# Design review: a minibinder for a Planctomycetota release factor domain protein

The target was a prokaryotic-type class I peptide chain release factors domain-containing protein from Planctomycetota.

Target sequence: MMYGMSSAEEYLVKSDDELLAECDIHIYKASGPGGQHRNKVSSAVRFKHRPTGISATANDSRSQHTNRRLGLTRLRMNLALRLRCPALPKRDELPSAVIECIFTPKKQVSACLKRLQVGRKDRRFWLVAAYLLDWVAAAEGRLSPVAQQMGISTGNLTTVLKSDRHLLAAAQEIRRNYNQRPIS

Starting binder: EDFERAYQAEKKRLMAEMVEERQRLEARGASEGAFERMQDRFDRAFDRLDEQHARQRARAERARQ

A model of the two together, with the target as the first chain:
């Protein structure tokens, strides 16, 4: 059991190679008399992250290579969702991964509000998500204080939280625990 | 030790079962939600197996001290 000994940040800042070096990896292939005719070998992969005990599996594809990629993405997601270290963002000390995803709108006259933009396929997505969840937890489920510290609108923050169903579910659970209304 | 061999065998069995279940879901054209529920179920099963193994390993280590 990992009692706040490490944050998701510690692991999610690592490269794929660095993160994999901390994992036990189990690859399974269906190995019976299969492979004959047109029946393809099925494949599955499981990563177990040794420092946290958090794991992820993938068997979405017959390709081991694809399953390794998907499994690692799921591991990053599970780290972001299951490791919680509530802390408020500090306006002038936002993490670099978050700053890299915040842009000044090119068409806007006002430079007061910026825009957080990070898609689900971005390699930084789950690291950013981990920060957002920690910040929302520290704000007792309220979104506007988090958005204010980030220099973005509350609507922009809401849009990012809704961009992935697992991220949204995690944010909703935090809000439910503090008796906040669900994000609509 | 015997619990280590049992752990490796059960891990392999769960991986095989997961592959077989996916094949069944694909064969009947199951919904994306069904695949996600399968994923969640097996993730929990692996977690339980790992927890049991960790307890067995800790017990064996204490017995040798």
């Amino acid at each position: 059991m990992m009692y706040g000994m490490s944050s998701a940040e510690e692991y999610l800042v690592k490269s794929d190679d660095e993160l994999l070096a901390e994992c036990d990896i189990h690859i399974y292939k269906a190995s019976g008399p299969g492979g004959q005719h047109r029946n393809k070998v099925s494949s599955a992969v499981r990563f177990k992250h040794r420092p946290t005990g958090i794991s992820a599996t993938a068997n979405d594809s017959r390709s081991q290579h694809t399953n390794r990629r998907l499994g690692l993405t799921r591991l990053r997601m599970n780290l972001a969702l299951r490791l919680r270290c509530p802390a408020l963002p500090k306006r002038d000390e936002l993490p670099s991964a978050v700053i890299e995803c915040i842009f000044t709108p090119k068409k806007q006259v006002s430079a007061c509000l910026k825009r957080l933009q990070v898609g689900r396929k971005d390699r930084r997505f789950w690291l950013v998500a981990a920060y957002l969840l920690d910040w929302v937890a520290a704000a007792e489920g309220r979104l506007s204080p988090v958005a204010q510290q980030m220099g973005i609108s509350t609507g922009n923050l809401t849009t990012v939280l809704k961009s992935d169903r697992h991220l949204l579910a995690a944010a909703q659970e935090i809000r439910r625990n503090y008796n906040q209304r669900p994000i609509s | 030790e015997d619990f280590e061999r049992a752990y490796q065998a059960e891990k392999k069995r769960l991986m095989a079962e997961m592959v077989e279940e996916r094949q069944r879901l694909e064969a009947r054209g199951a919904s994306e939600g069904a695949f996600e529920r399968m994923q969640d179920r097996f993730d929990r099963a692996f977690d339980r197996l790992d927890e049991q193994h960790a307890r067995q390993r800790a017990r064996a280590e204490r017995a040798r001290q």

All structures and binding outcomes described here came from computational prediction, and none was measured.

## Helix 1 and the target's strands

Step 1 made M15A in the binder's first helix, a mutation expected to reduce affinity. M15 had lain against the target's strand residues Y28, A44, V45 and R46, whereas the alanine variant could not be placed on the target with confidence. A methyl group was probably too small to cover that surface.

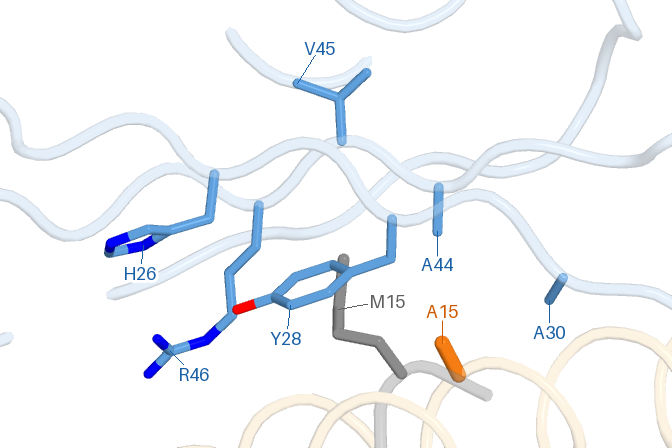
M15A near target H26, Y28, A30, A44, V45 and R46, with the old side chain in gray, the new one in orange and target residues in blue. The close-ups each come from a single predicted structure, whose polar contacts are dashed; the description keeps to bonds found in a majority of the models.

Step 2, M15F, came out about level with the baseline in the prediction. The ring kept target Y28, A44 and R46 and traded V45 for H26. Binder V19 gained contact with target S42 and binder D47 formed a salt bridge to R46, while binder A16 left Y28. Phenylalanine seemed an adequate nonpolar substitute, but with no advantage, M15 stayed.

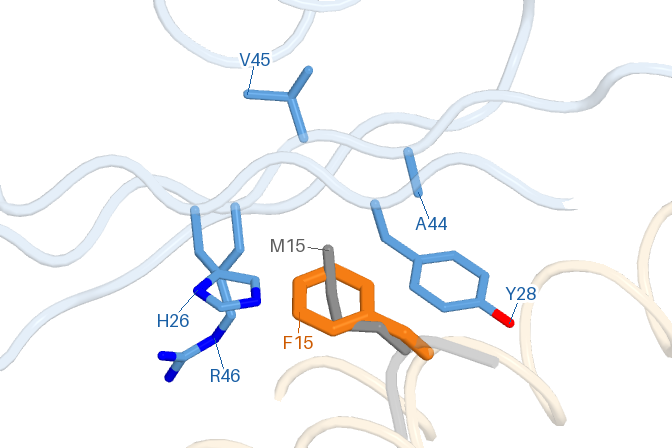
M15F with target H26, Y28, A44, V45 and R46.

## Helix 2 and the polar contacts

In step 3, Q39F on helix 2 scored below the baseline. The glutamine had hydrogen-bonded to both the backbone and the side chain of target T57. Phenylalanine has no polar group to do the same, which may explain why no reliable bound structure emerged.

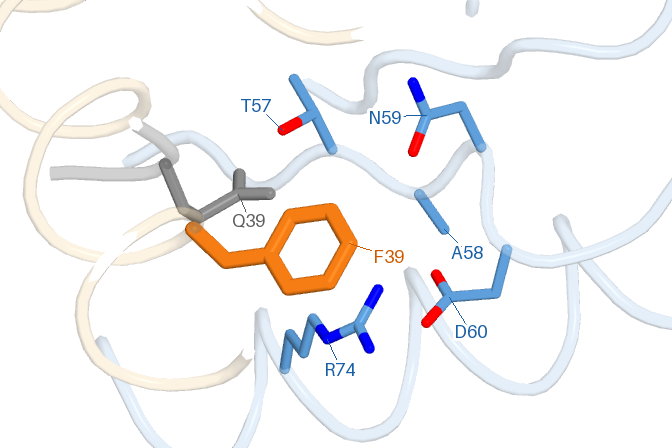
Q39F with target T57, A58, N59, D60 and R74.

E36W, also on helix 2, came out behind in the prediction in step 4. Binder E36 had rested against R165, on a target helix, and formed a salt bridge with it. With tryptophan, the binder's placement became uncertain. Lost charge pairing or added bulk could each have been responsible.

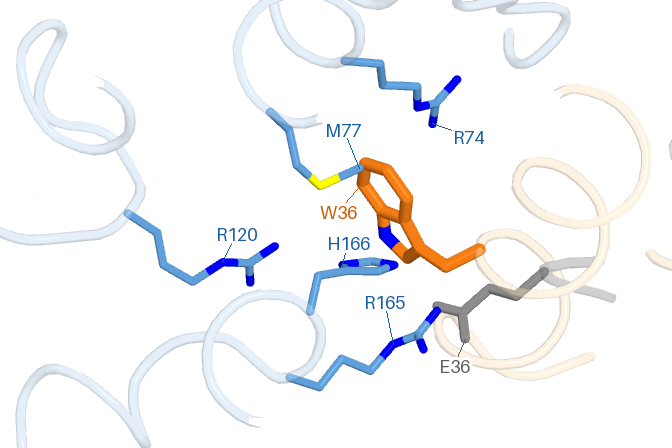
E36W with target R74, M77, R120, R165 and H166.

## Helix 1 at the loop and along the strands

Step 5 introduced R22K on helix 1, which was expected to reduce affinity. The arginine had lain along target loop residues N59 and D60, hydrogen-bonding to the side chain and backbone of N59. Lysine preserved the charge but yielded no dependable complex, suggesting that the reach and multiple hydrogen-bond donors of arginine mattered.

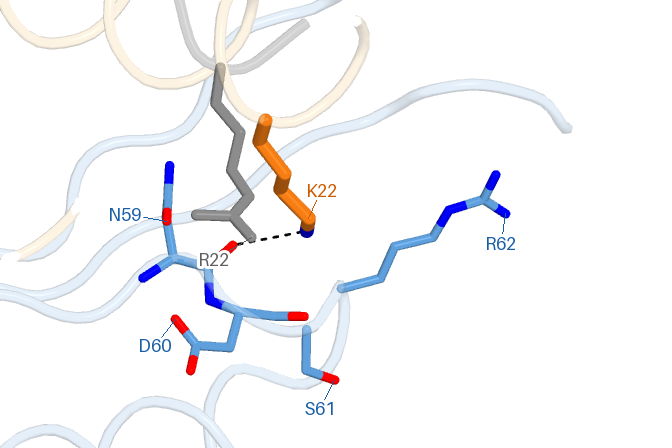
R22K with target N59, D60, S61 and R62.

Step 6 introduced K11M on the same helix, which was expected to enhance affinity. The lysine had only grazed target H26 and R46, but methionine settled against both. An uncharged, flexible chain plausibly suited the histidine ring and avoided placing like charges together at R46. Although binder Q39 lost its hydrogen bond to the T57 backbone, this design became the baseline.

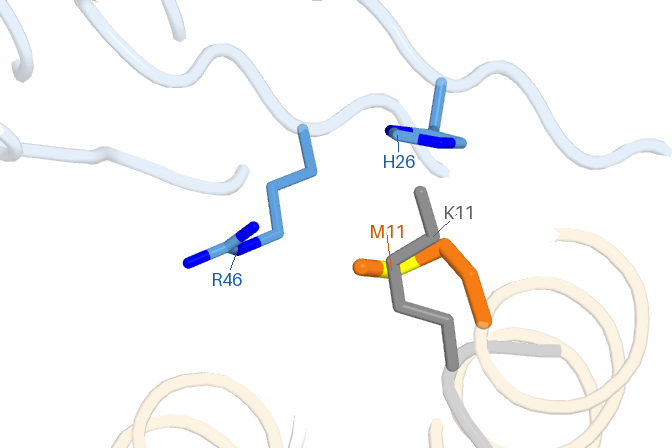
K11M with target H26 and R46.

## Helix 2 near T57 and N59

Q39H, in step 7, scored below the K11M baseline. Histidine lay against target A58 and R74 in place of the glutamine's remaining hydrogen bond to T57. Together with Q39F, this suggested that a flexible amide served the position better than a ring, even a polar one.

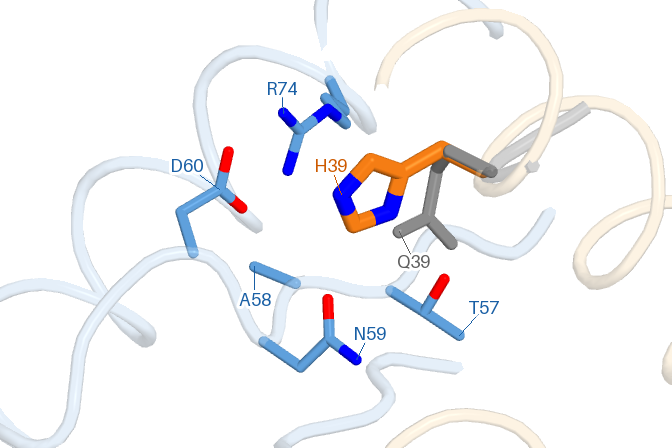
Q39H with target T57, A58, N59, D60 and R74, the old binder overlaid on the new pose.

Step 8, M38L on helix 2, left predicted affinity essentially unchanged. Methionine had only brushed target N59, and leucine made no lasting contact with the target. The position appeared to contribute little to the interface, and M38 was retained.

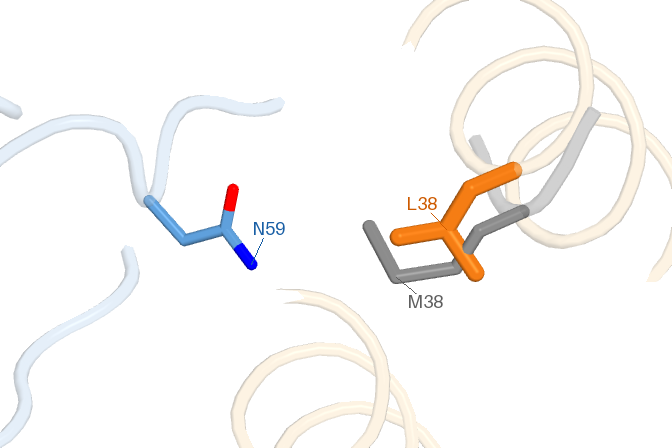
M38L with target N59.

## Around H26, R46 and K48

In step 9, Y7S near the start of helix 1 came out behind in the prediction. Binder Y7 had leaned on target H26, while serine held no consistent contact. The short side chain probably could not span the gap that the aromatic ring had bridged.

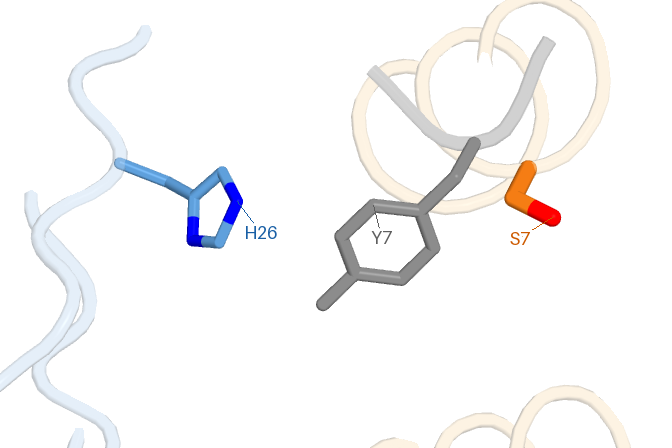
Y7S with target H26.

Step 10, D50F on helix 2, scored far below the baseline. The aspartate had formed salt bridges with target R46 and K48, whereas phenylalanine merely lay against K48. Binder D47 picked up a salt bridge to K48, and binder Q39 lost its hydrogen bond to T57. This basic patch seemed to need a negative charge at position 50, with the neighbouring aspartate unable to compensate.

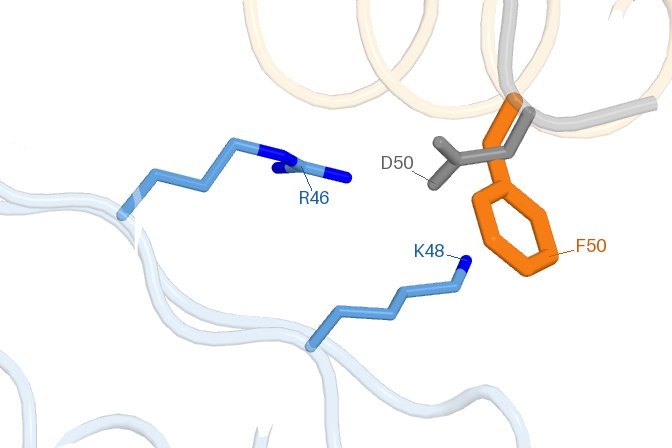
D50F with target R46 and K48.

## The N59 loop

R22V was expected to reduce affinity in step 11. Valine touched target V41 and N59 but gave up the arginine's hydrogen bonds to N59 and its contact with D60. New salt bridges from binder D40 and D43 to target R74 did not offset the change. As with R22K, the likely cost was the loss of arginine's polar hold on the loop.

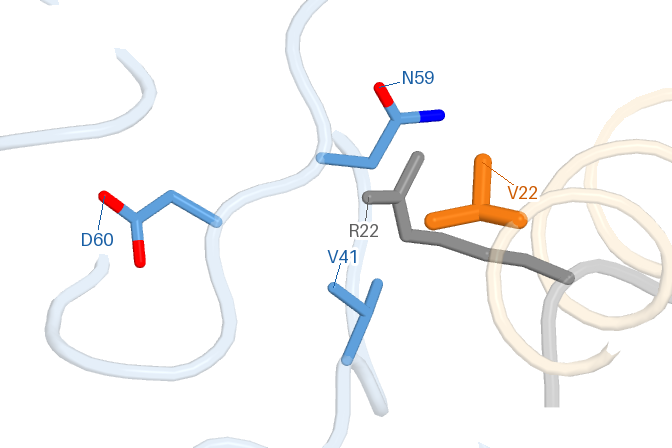
R22V with target V41, N59 and D60.

## The surface around Y28

Step 12, M15W, came out far behind in the prediction. In this baseline, M15 touched target H26, I27, Y28, A44, V45 and R46. Tryptophan reached T57 but lost H26, I27 and V45. Binder A16 and M18 also lost their packing against Y28 and N59, respectively, while binder D40 met target H166. Since phenylalanine had been tolerated, the larger indole probably exceeded the available room and shifted the binder.

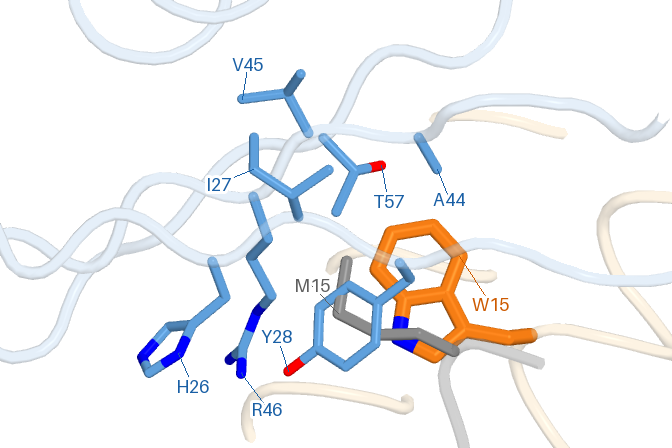
M15W with target H26, I27, Y28, A44, V45, R46 and T57.

In step 13, M15S was expected to reduce affinity sharply. Methionine's broad contact with the strands gave way to a complex that could not be modelled with confidence. Serine is both small and polar, and the substitutions at this position together pointed to a need for a nonpolar side chain of fairly large but limited size.

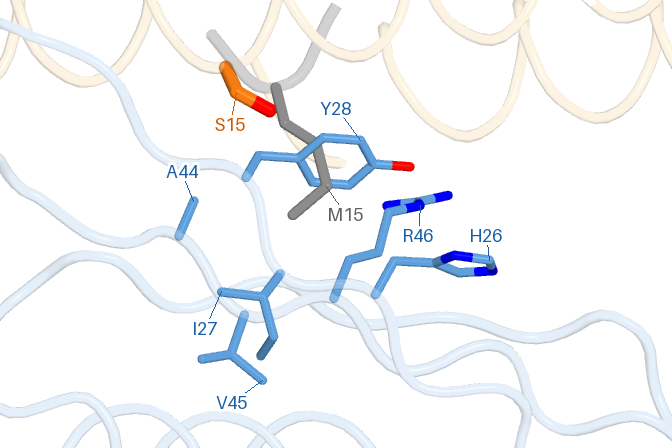
M15S with target H26, I27, Y28, A44, V45 and R46.

Step 14 made K12F on helix 1 and scored above the baseline. Lysine had rested on target Y28, while phenylalanine covered both Y28 and H26, plausibly a better match for their rings. Binder Y7 gained hydrogen bonds to target R46 and K48, binder M15 left H26, and binder Q39 moved its hydrogen bond from the T57 side chain to the backbone. These adjustments may have shared in the gain. K11M/K12F became the baseline.

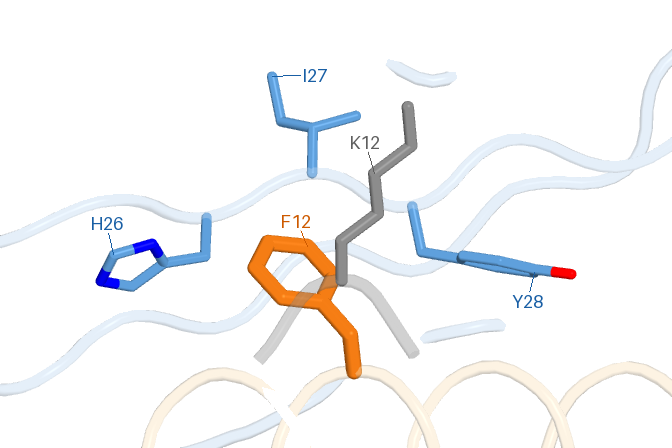
K12F with target H26, I27 and Y28.

## The margins of helix 2

Step 15 repeated M38L on the new baseline and again scored about even. As before, a faint touch on target N59 disappeared at no apparent cost, and the mutation was not carried forward.

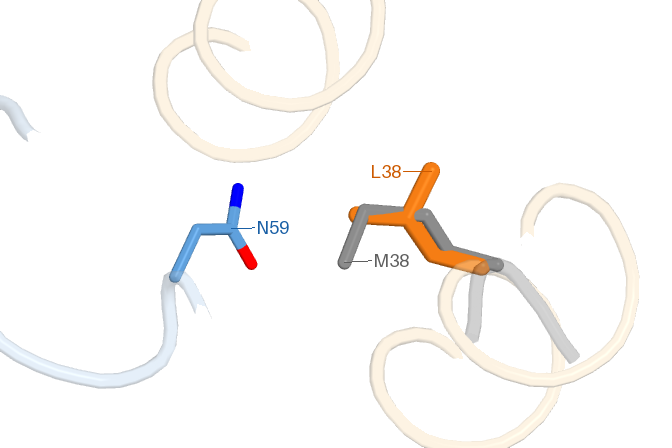
M38L with target N59.

Q56E, farther along helix 2, made no appreciable difference to predicted affinity in step 16. Neither glutamine nor glutamate engaged the target steadily, so the added charge presumably had no partner there. Q56 was kept.

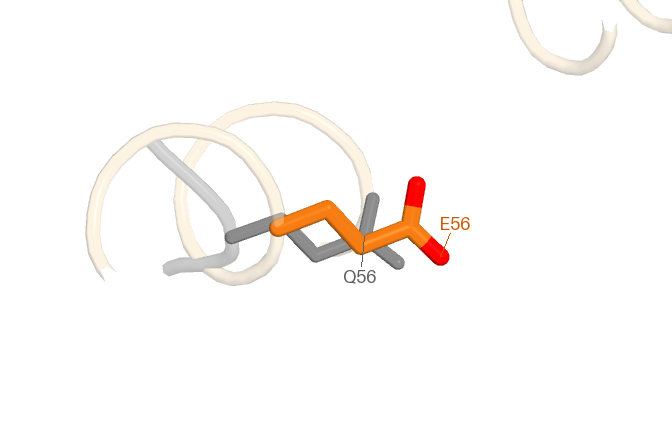
Q56E, with no target residue close enough to be drawn.

## The resulting design

The best design was K11M/K12F, which came out far ahead of the starting binder in the prediction and had a confidently modelled interface.

Final binder: EDFERAYQAEMFRLMAEMVEERQRLEARGASEGAFERMQDRFDRAFDRLDEQHARQRARAERARQ

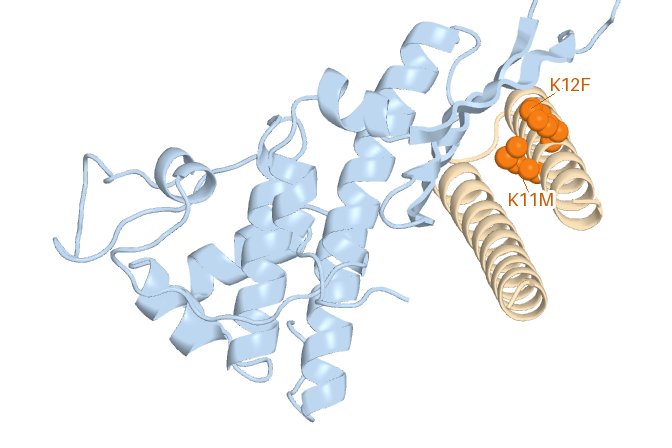
The whole final complex, with the target in pale blue, the binder in pale orange and the side chains that differ from the start as orange spheres.

## What the target wants from a binder

The predictions favored nonpolar and aromatic cover from helix 1 over the target's H26, Y28, A44, V45 and the adjoining R46. Binder M11 and F12 each did better there than lysine, and Y7 did better than serine. Position 15 called for methionine or, on the starting design, phenylalanine. Binder A16, M18, V19 and F46 added packing and Q23 hydrogen-bonded to target S42, though none of these was varied.

Around that surface, the predictions favored specific polar partners: binder R22 at the target's N59 and D60 loop, Q39 at T57, E36 at R165, and D50 at R46 and K48. Binder D40 and D47 also paired with target R165 and R82 in the final model, but their importance went untested. The substitutions at binder positions 38 and 56 made little difference.

The changes to avoid, by these predictions, were small residues or tryptophan at position 15, lysine or valine at 22, and rings in place of the polar side chains at 36, 39 and 50. Added aromatic surface was favored beside H26 and Y28, and disfavored wherever it displaced a salt bridge or hydrogen bond on helix 2.